Researcher: The target is a DUF3368 domain-containing protein, and the site is a patch of helices with a short stretch of loop. The binder is a 79-residue helical minibinder.

Target sequence: MTLVFDSTPLIYLSKVGLSWIFKELPVEMLIPKTVFEEVVTKGKKRGDADAFVIDELVKDKIINVVEVASEFKRTFEGLNAELHPGEIDVLALASAKGAIAIFDESIAREVGDILGIKTHGTFYLIFSMVKKGKLSKKEAKNKVDEMIKKGWRIRHERYLEFMELLERTEE

Starting binder sequence: QLTHEEVIKNLLILIRITKDEEDREELRKIFIRKVEERSKEFTEEEKRILRRIIRKALRTTGGRYADVLRELLREVDSQ

Here is the predicted structure of the unmutated complex.
């Protein structure tokens, strides 16, 4: 199984001290070069602590940077009006690799679903750690609330779905 | 009149507001074909499907979305 990440999951998991999750996932993890540039290159210029955290994961080969071939990008160029360049590259890379795309933006996830590209959000990663007993339900709730406080934008329906799913889960 | 990119955008909006599952599935097939082929041209069958679904949606859709749907309908009718 291979995961391809958009910027948002990388940034916000790192901001709340959950970047260790990337070391606990027994899967191949990729980001497009555009995502690396947004999170790491630009983030370091701003002095963002999360940029340095993600850069270390890349240096340690936990997350691998992939340049998306231009023919795959051309297939998705019609989506420029609806999606950011990073989201287009995540979809293109996920399609090319048969991977799961991880992004939180609802339009990008809907487009992935329409195109038959499997998608999940940041909640998927957090919930997987609760199921493994590596994160308690209380810690997961606190971390999600902290992410929202720090600027993570999530639809109310997604938040309610996660909290309901979390409540049903036995520790 | 619409570019390929604008056709894709308008199709996505139509899918988002369409609740009937059979209609959504027909729209998904059209959307996938447009994305993969990079062509704004609809087949005659696709035009019939789009006209039906767009007109149905316009009965309950107002504002900016109604303008988008009218643009898409004009594109379908102009081909």
């Amino acid at each position: 199984m291979t995961l391809v990440f958009d910027s948002t999951p990388l940034i916000y998991l790192s901001k709340v001290g959950l970047s260790w999750i990337f070391k606990e996932l027994p899967v191949e993890m990729l980001i497009p070069k555009t995502v690396f540039e947004e999170v790491v290159t630009k983030g370091k210029k701003r002095g963002d602590a999360d940029a340095f955290v993600i850069d270390e994961l890349v240096k340690d080969k936990i997350i691998n940077v992939v340049e998306v071939a231009s023919e795959f990008k051309r297939t998705f160029e019609g989506l420029n009006a609806e999606l950011h360049p990073g989201e287009i590259d995540v979809l293109a890379l996920a399609s090319a690799k048969g991977a799961i795309a991880i992004f939180d933006e609802s339009i990008a996830r809907e487009v992935g679903d329409i195109l038959g590209i499997k998608t999940h959000g940041t909640f998927y990663l957090i919930f997987s750690m609760v199921k493994k007993g590596k994160l308690s339900k209380k810690e997961a709730k606190n971390k999600v609330d902290e992410m929202i406080k720090k600027g993570w934008r999530i639809r109310h329906e997604r938040y309610l779905e996660f909290m309901e799913l979390l409540e049903r889960t036995e520790e | 009149q619409l570019t390929h990119e604008e056709v894709i955008k308008n199709l996505l909006i139509l899918i988002r507001i369409t609740k009937d599952e059979e209609d959504r599935e027909e729209l998904r097939k059209i959307f996938i074909r447009k994305v993969e082929e990079r062509s704004k041209e609809f087949t005659e069958e696709e035009k019939r499907i789009l006209r039906r679904i767009i007109r149905k949606a316009l009965r309950t859709t107002g504002g900016r979305y109604a303008d988008v749907l009218r643009e898409l309908l004009r594109e379908v009718d102009s081909q």

How is each mutant judged?

Modeller: Against the working design, the best one so far. Structures and effects on binding are all computed from a model's view of the interface, not measured.

Researcher: What does Leu12Tyr, in the binder's first helix, do?

Modeller: It ranks lower than the start. Neither version can be placed on the target with confidence, so no contact explains the cost of the larger, aromatic side chain.

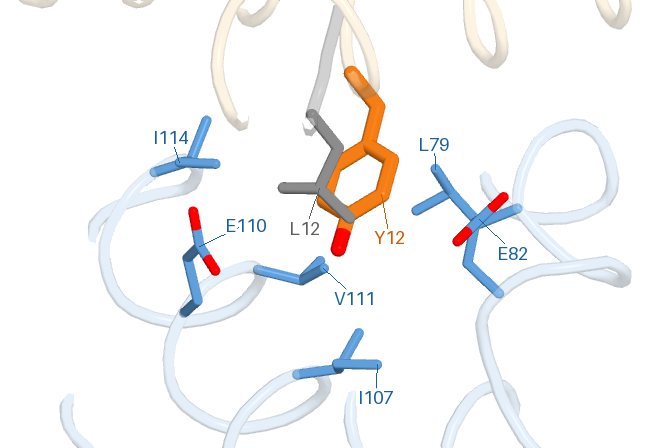
Leu12Tyr, with the old side chain gray, the new one orange and target residues in blue, including Glu82, Glu110, Val111 and Ile114. These views use one predicted model apiece and draw its polar contacts as dashes; a bond that most other predictions lack is treated as absent in the text.

Researcher: And Val35Asp, in the second helix?

Modeller: Computed binding goes down. A small hydrophobic side chain becomes a carboxylate, which is generally costly to bury, but both poses are too uncertain to show whether that happens here.

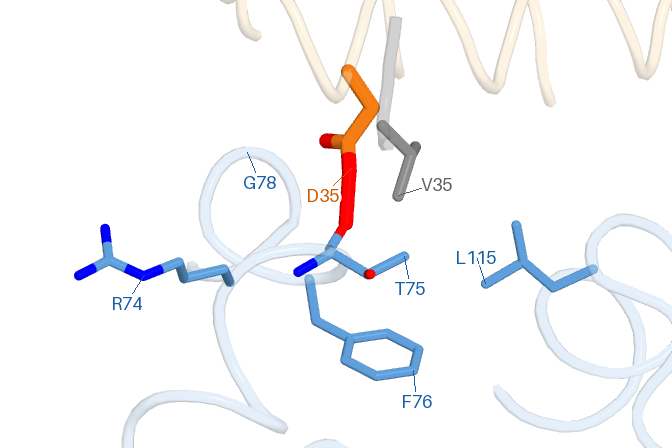
Val35Asp, with target Thr75, Phe76 and Leu115.

Researcher: What about Ile8Leu in the first helix, together with Val35Phe and, in a loop, Arg38Gly?

Modeller: Predicted affinity is about the same, so the start remains the working design. There is still no reliable pose, and the replacements could be neutral or could offset one another.

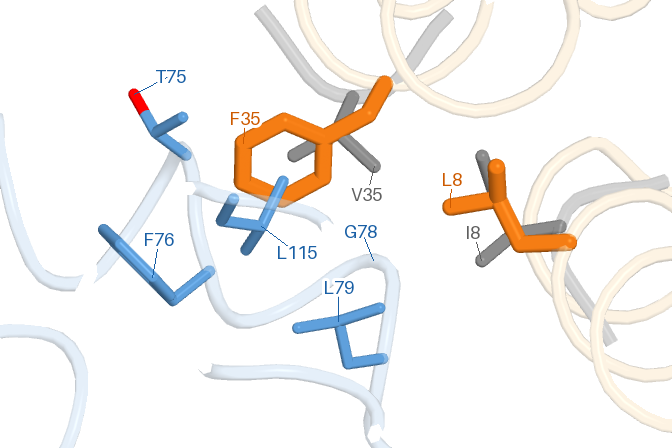
Val35Phe and Ile8Leu, with target Phe76, Gly78, Leu79 and Leu115.

Researcher: How does Phe31Gly, in the second helix, fare?

Modeller: This mutant is predicted to bind more weakly. Glycine removes a large hydrophobic ring and tends to loosen helices. Either could matter, though the placement is too doubtful to say.

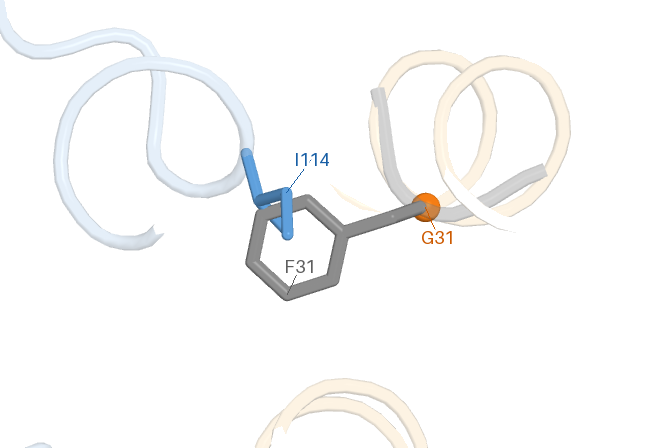
Phe31Gly near target Ile114, with the old binder laid onto the new pose.

Researcher: And His4Leu, early in the first helix?

Modeller: The ranking is essentially unchanged, and His4 stays. Trading a polar ring for a hydrophobic side chain leaves the binder's position unresolved.

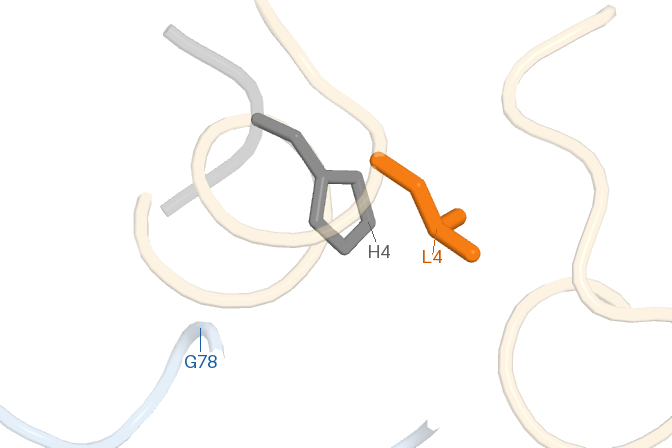
His4Leu, with target Gly78.

Researcher: What happens with Lys34Val, in the second helix?

Modeller: Computed binding goes up sharply, and this becomes the working design. The binder now has a credible pose, yet Val34 makes no consistent contact with the target. The benefit is presumably indirect: replacing a long, charged side chain with a compact hydrophobic one may change how the binder's helices settle together.

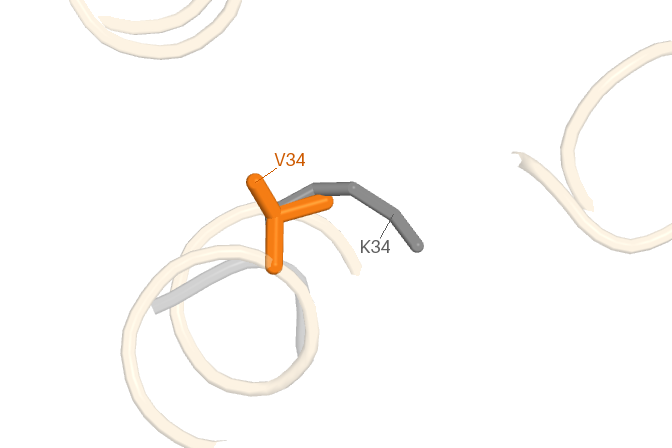
Lys34Val, with no target residue near enough to be drawn.

Researcher: On that background, what does Phe31Met do?

Modeller: It ranks far lower. The binder's Phe31 rests against target Ile114 and Leu115, whereas with methionine the pose becomes uncertain again. Methionine is hydrophobic too, so this patch appears to need the breadth and rigidity of the ring, which also fits the glycine result.

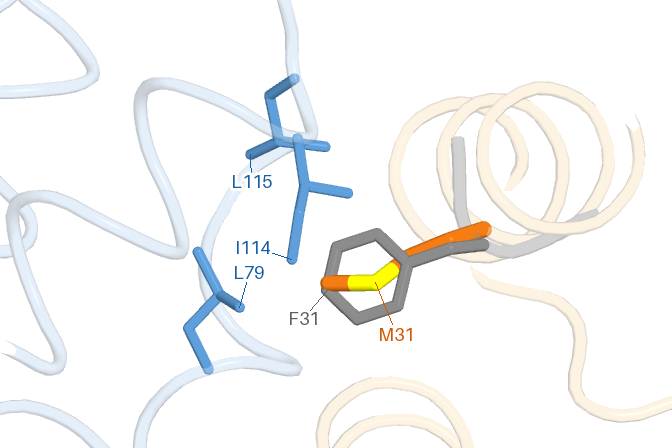
Phe31Met, with target Leu79, Ile114 and Leu115.

Researcher: What about Leu12His, back in the first helix?

Modeller: The mutant is predicted to bind far more tightly and takes over as the working design. Leu12 lies against target Glu82 and Val111 but has no polar group to offer a carboxylate. His12 hydrogen bonds to target Glu82 and Glu110, and packs against both and against Ile114. Those bonds probably explain the gain. Tyrosine can also donate a hydrogen bond, but may be too long here, although its result comes from a design without Val34.

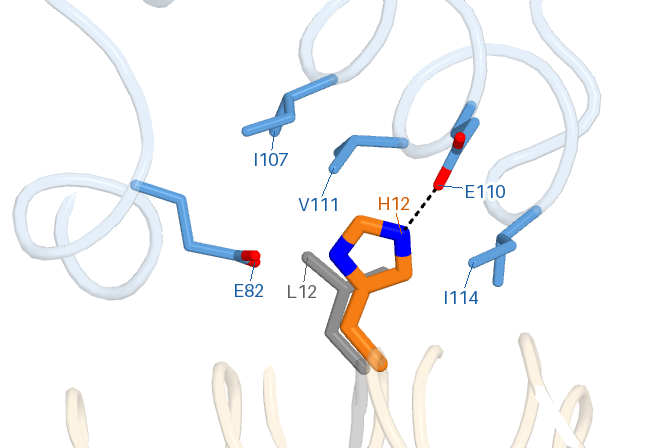
Leu12His, with target Glu82, Glu110, Val111 and Ile114.

Researcher: And Val35Phe by itself?

Modeller: Predicted affinity is much lower, so the working design keeps valine. Val35 touches target Phe76, while the new ring also reaches Thr75, Leu79 and Leu115. Elsewhere on the second helix, however, binder Arg28 loses its hydrogen bond to the backbone of target Ile114, and binder Ile32 and Glu36 come away from target Leu115 and Thr75, respectively. Making room for the ring may shift the helix unfavorably.

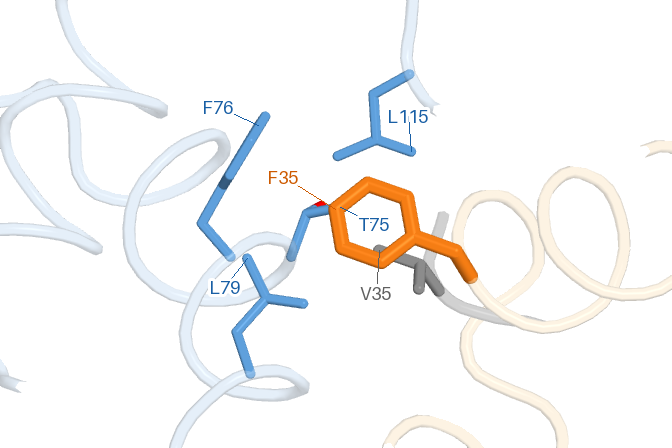
Val35Phe, with target Thr75, Phe76, Leu79 and Leu115.

Researcher: Suppose Val35Phe comes with Arg28Lys in the same helix and Arg51Ile in the third?

Modeller: That ranks higher than the working design, and all three are carried forward. Phe35 again covers target Thr75, Phe76, Leu79 and Leu115. Lys28 leans on target Ile114 without arginine's backbone hydrogen bond, and position 51 has no lasting target contact before or after. Binder Lys9 gains contact with target Ala81, and His12 with Val111. Binder Ile8, Ile32 and Glu36 lose their packing against target Gly78, Leu115 and Thr75, respectively. Since Val35Phe alone does poorly, one or both companions seem to accommodate it, but their contributions cannot be separated.

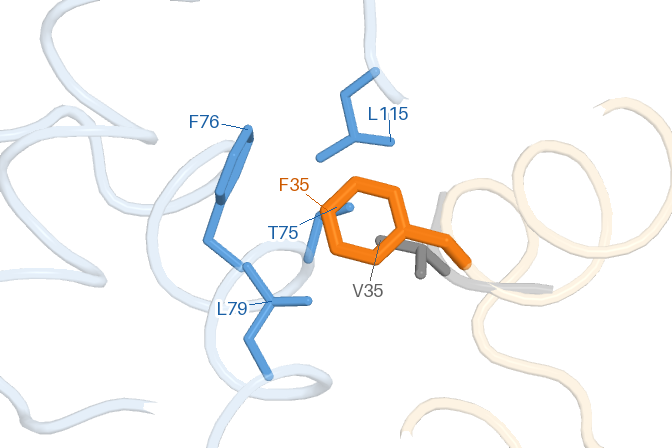
Val35Phe in the combined mutant, with target Thr75, Phe76, Leu79 and Leu115.

Researcher: What does Glu5Asn, in the first helix, do?

Modeller: Computed binding drops steeply. The binder's Glu5 sits against target Gly78, and with asparagine there is no dependable pose. Asparagine is shorter, uncharged and less suited to a helix, but that modest contact hardly explains so large a loss.

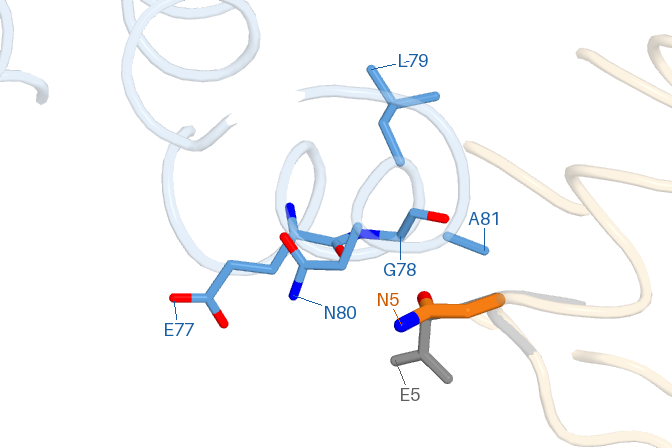
Glu5Asn laid onto the earlier design's pose, with target Gly78, Asn80 and Ala81.

Researcher: And Glu5Ser with Arg38Gly and, in the fourth helix, Glu75Asp?

Modeller: The mutant ranks about level with the working design and is not adopted. Ser5 hydrogen bonds to target Asn80 and the Gly78 backbone and touches Ala81, while binder Ile8 regains Gly78. Gly38 gives up arginine's contacts with target Arg74 and Thr75. Binder position 75 has no stable contact either way. Gains and losses may cancel, and a charge at position 5 seems dispensable in this combination.

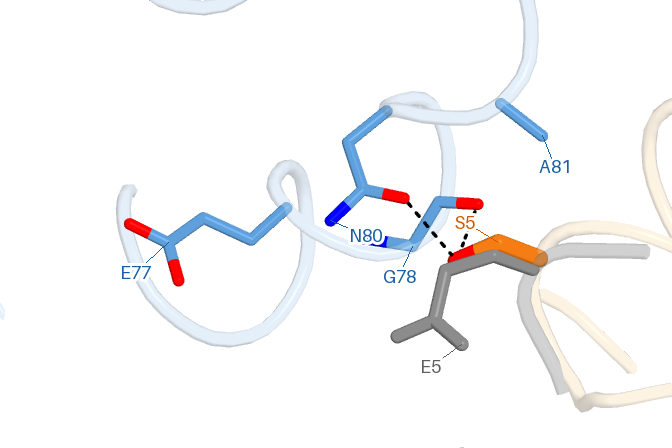
Glu5Ser, with target Gly78, Asn80 and Ala81.

Researcher: What about Arg38Gly alone?

Modeller: It is predicted to bind more weakly. The binder's Arg38 packs against target Arg74 and Thr75, despite bringing two positive charges close. Glycine removes both the repulsion and the packing, and new contacts from binder Ile8 to target Gly78 and from His12 to Ile107 do not compensate. The packing may outweigh the repulsion, or glycine may make the loop too flexible.

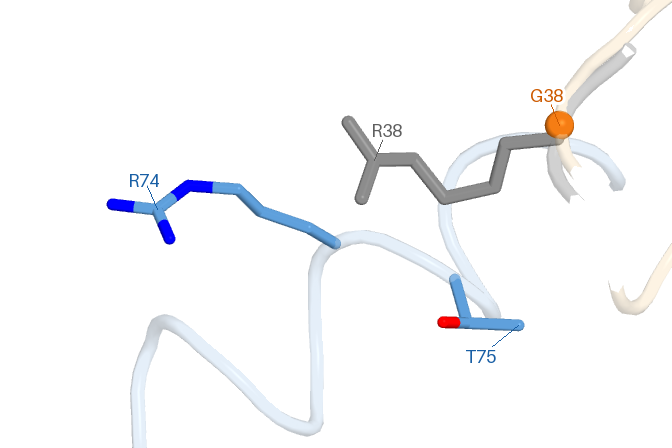
Arg38Gly, with target Arg74 and Thr75.

Researcher: How does Ile15Arg, in the first helix, compare?

Modeller: Predicted affinity is far lower. The binder's Ile15 makes a hydrophobic contact with target Ile114, and the arginine mutant cannot be placed reliably. A long, charged side chain is probably a poor partner for that nonpolar surface.

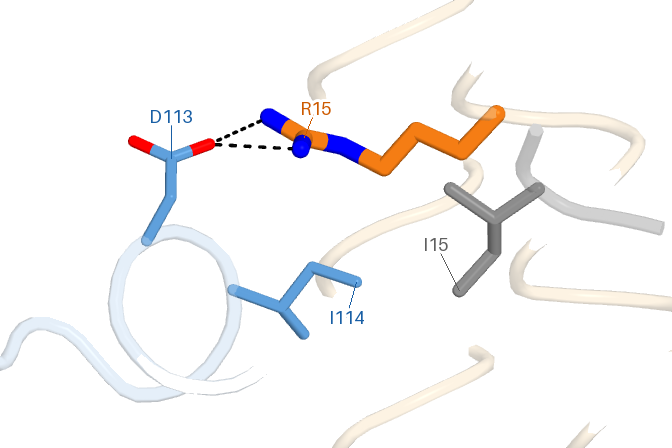
Ile15Arg, with target Asp113 and Ile114.

Researcher: What if Ile8Leu and Arg38Gly are combined with Ile32Val, in the second helix?

Modeller: Computed binding holds about steady, and the working design stands. Ile8 only grazes target Gly78, Leu79 and Glu82, while Leu8 settles against Gly78. Ile32 just brushes target Ile114 and Leu115, while Val32 packs against Ile114. Binder Phe31 also picks up target Leu79. Together these may make up for the lost Arg38 contacts.

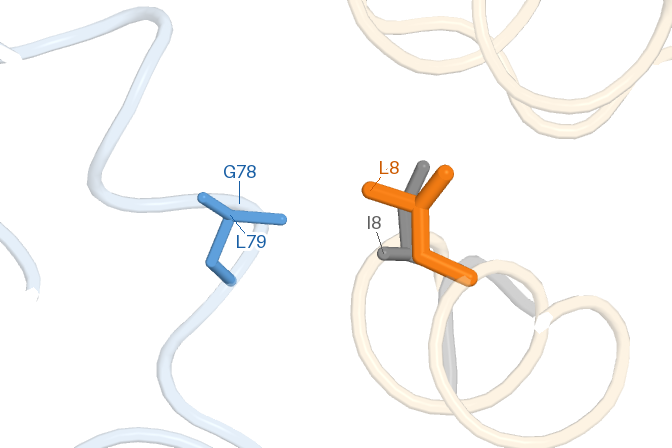
Ile8Leu, with target Gly78 and Leu79.

Researcher: And His4Asn, Ile8Leu and Phe35Gln together?

Modeller: That mutant ranks much lower. Asn4 loses histidine's faint contact with target Gly78, Leu8 packs there, and binder Phe31 again gains target Leu79. Gln35 hydrogen bonds to the backbone of target Thr75 and keeps Leu115, but no longer covers Phe76 or Leu79. Losing that hydrophobic cover is a plausible cause, though no mutant isolates it.

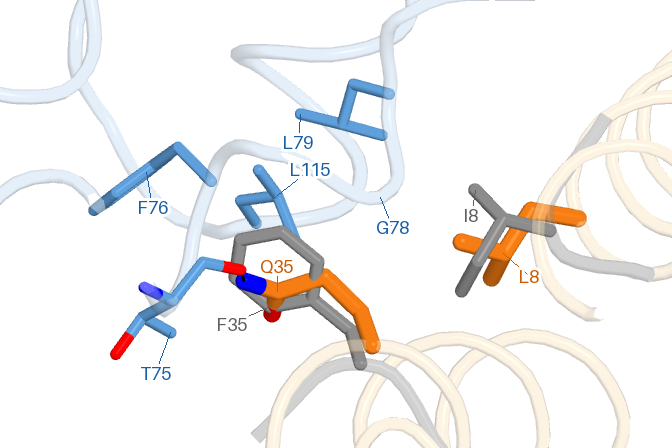
Phe35Gln and Ile8Leu, with target Thr75, Phe76, Gly78, Leu79 and Leu115.

Researcher: What does Ile32Tyr do?

Modeller: It is predicted to bind far more weakly. The binder's Ile32 only skims target Ile114 and Leu115, yet with tyrosine the pose is no longer trustworthy. Since valine is tolerated in combination, there may simply be too little room for a large ring.

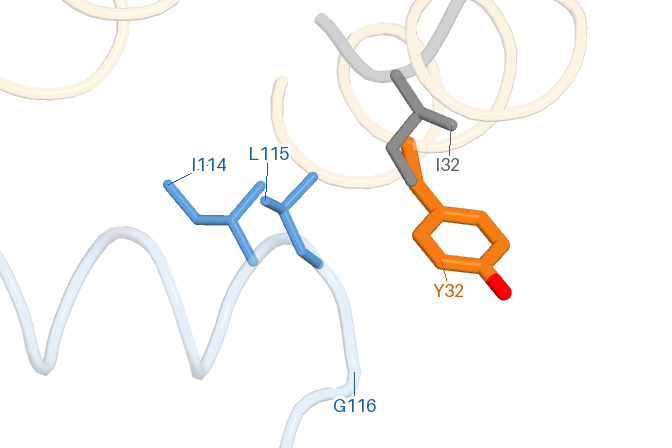
Ile32Tyr, with target Ile114, Leu115 and Gly116.

Researcher: Which design is best overall?

Modeller: The one carrying Leu12His, Arg28Lys, Lys34Val, Val35Phe and Arg51Ile. It ranks far higher than the start, and its interface is predicted with confidence.

Final binder sequence: QLTHEEVIKNLHILIRITKDEEDREELKKIFIRVFEERSKEFTEEEKRILIRIIRKALRTTGGRYADVLRELLREVDSQ

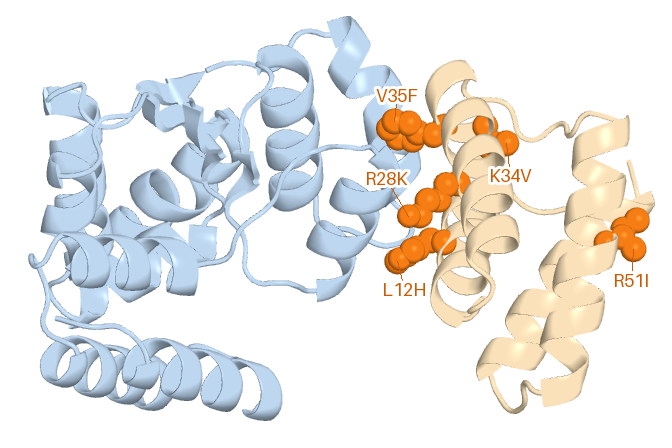
The whole final complex, with the target pale blue, the binder pale orange and side chains that differ from the start as orange spheres.

Researcher: So what does this target want from a binder?

Modeller: The predictions favor two helices that cover a hydrophobic patch and pair with the acidic residues beside it. On the polar side, they favor histidine at binder position 12, hydrogen bonding to target Glu82 and Glu110, with binder Arg16 adding a salt bridge to Glu110. On the nonpolar side, they favor Ile15 against target Ile114, and the Phe31 ring against Ile114 and Leu115. Binder Phe35 extends that cover over target Phe76 and Leu79, but is favored only in the company of Lys28 and Ile51. At the edge, Arg38 is preferred to glycine unless other replacements compensate, and Val34 helps without any steady contact of its own.

The predictions argue against leucine or tyrosine at binder position 12, arginine at 15, methionine or glycine at 31, a bulky ring at 32, asparagine at 5, and aspartate or probably glutamine at 35. They also favor judging a side chain together with its neighbors, since extra contacts at one position can come with losses along the rest of the helix.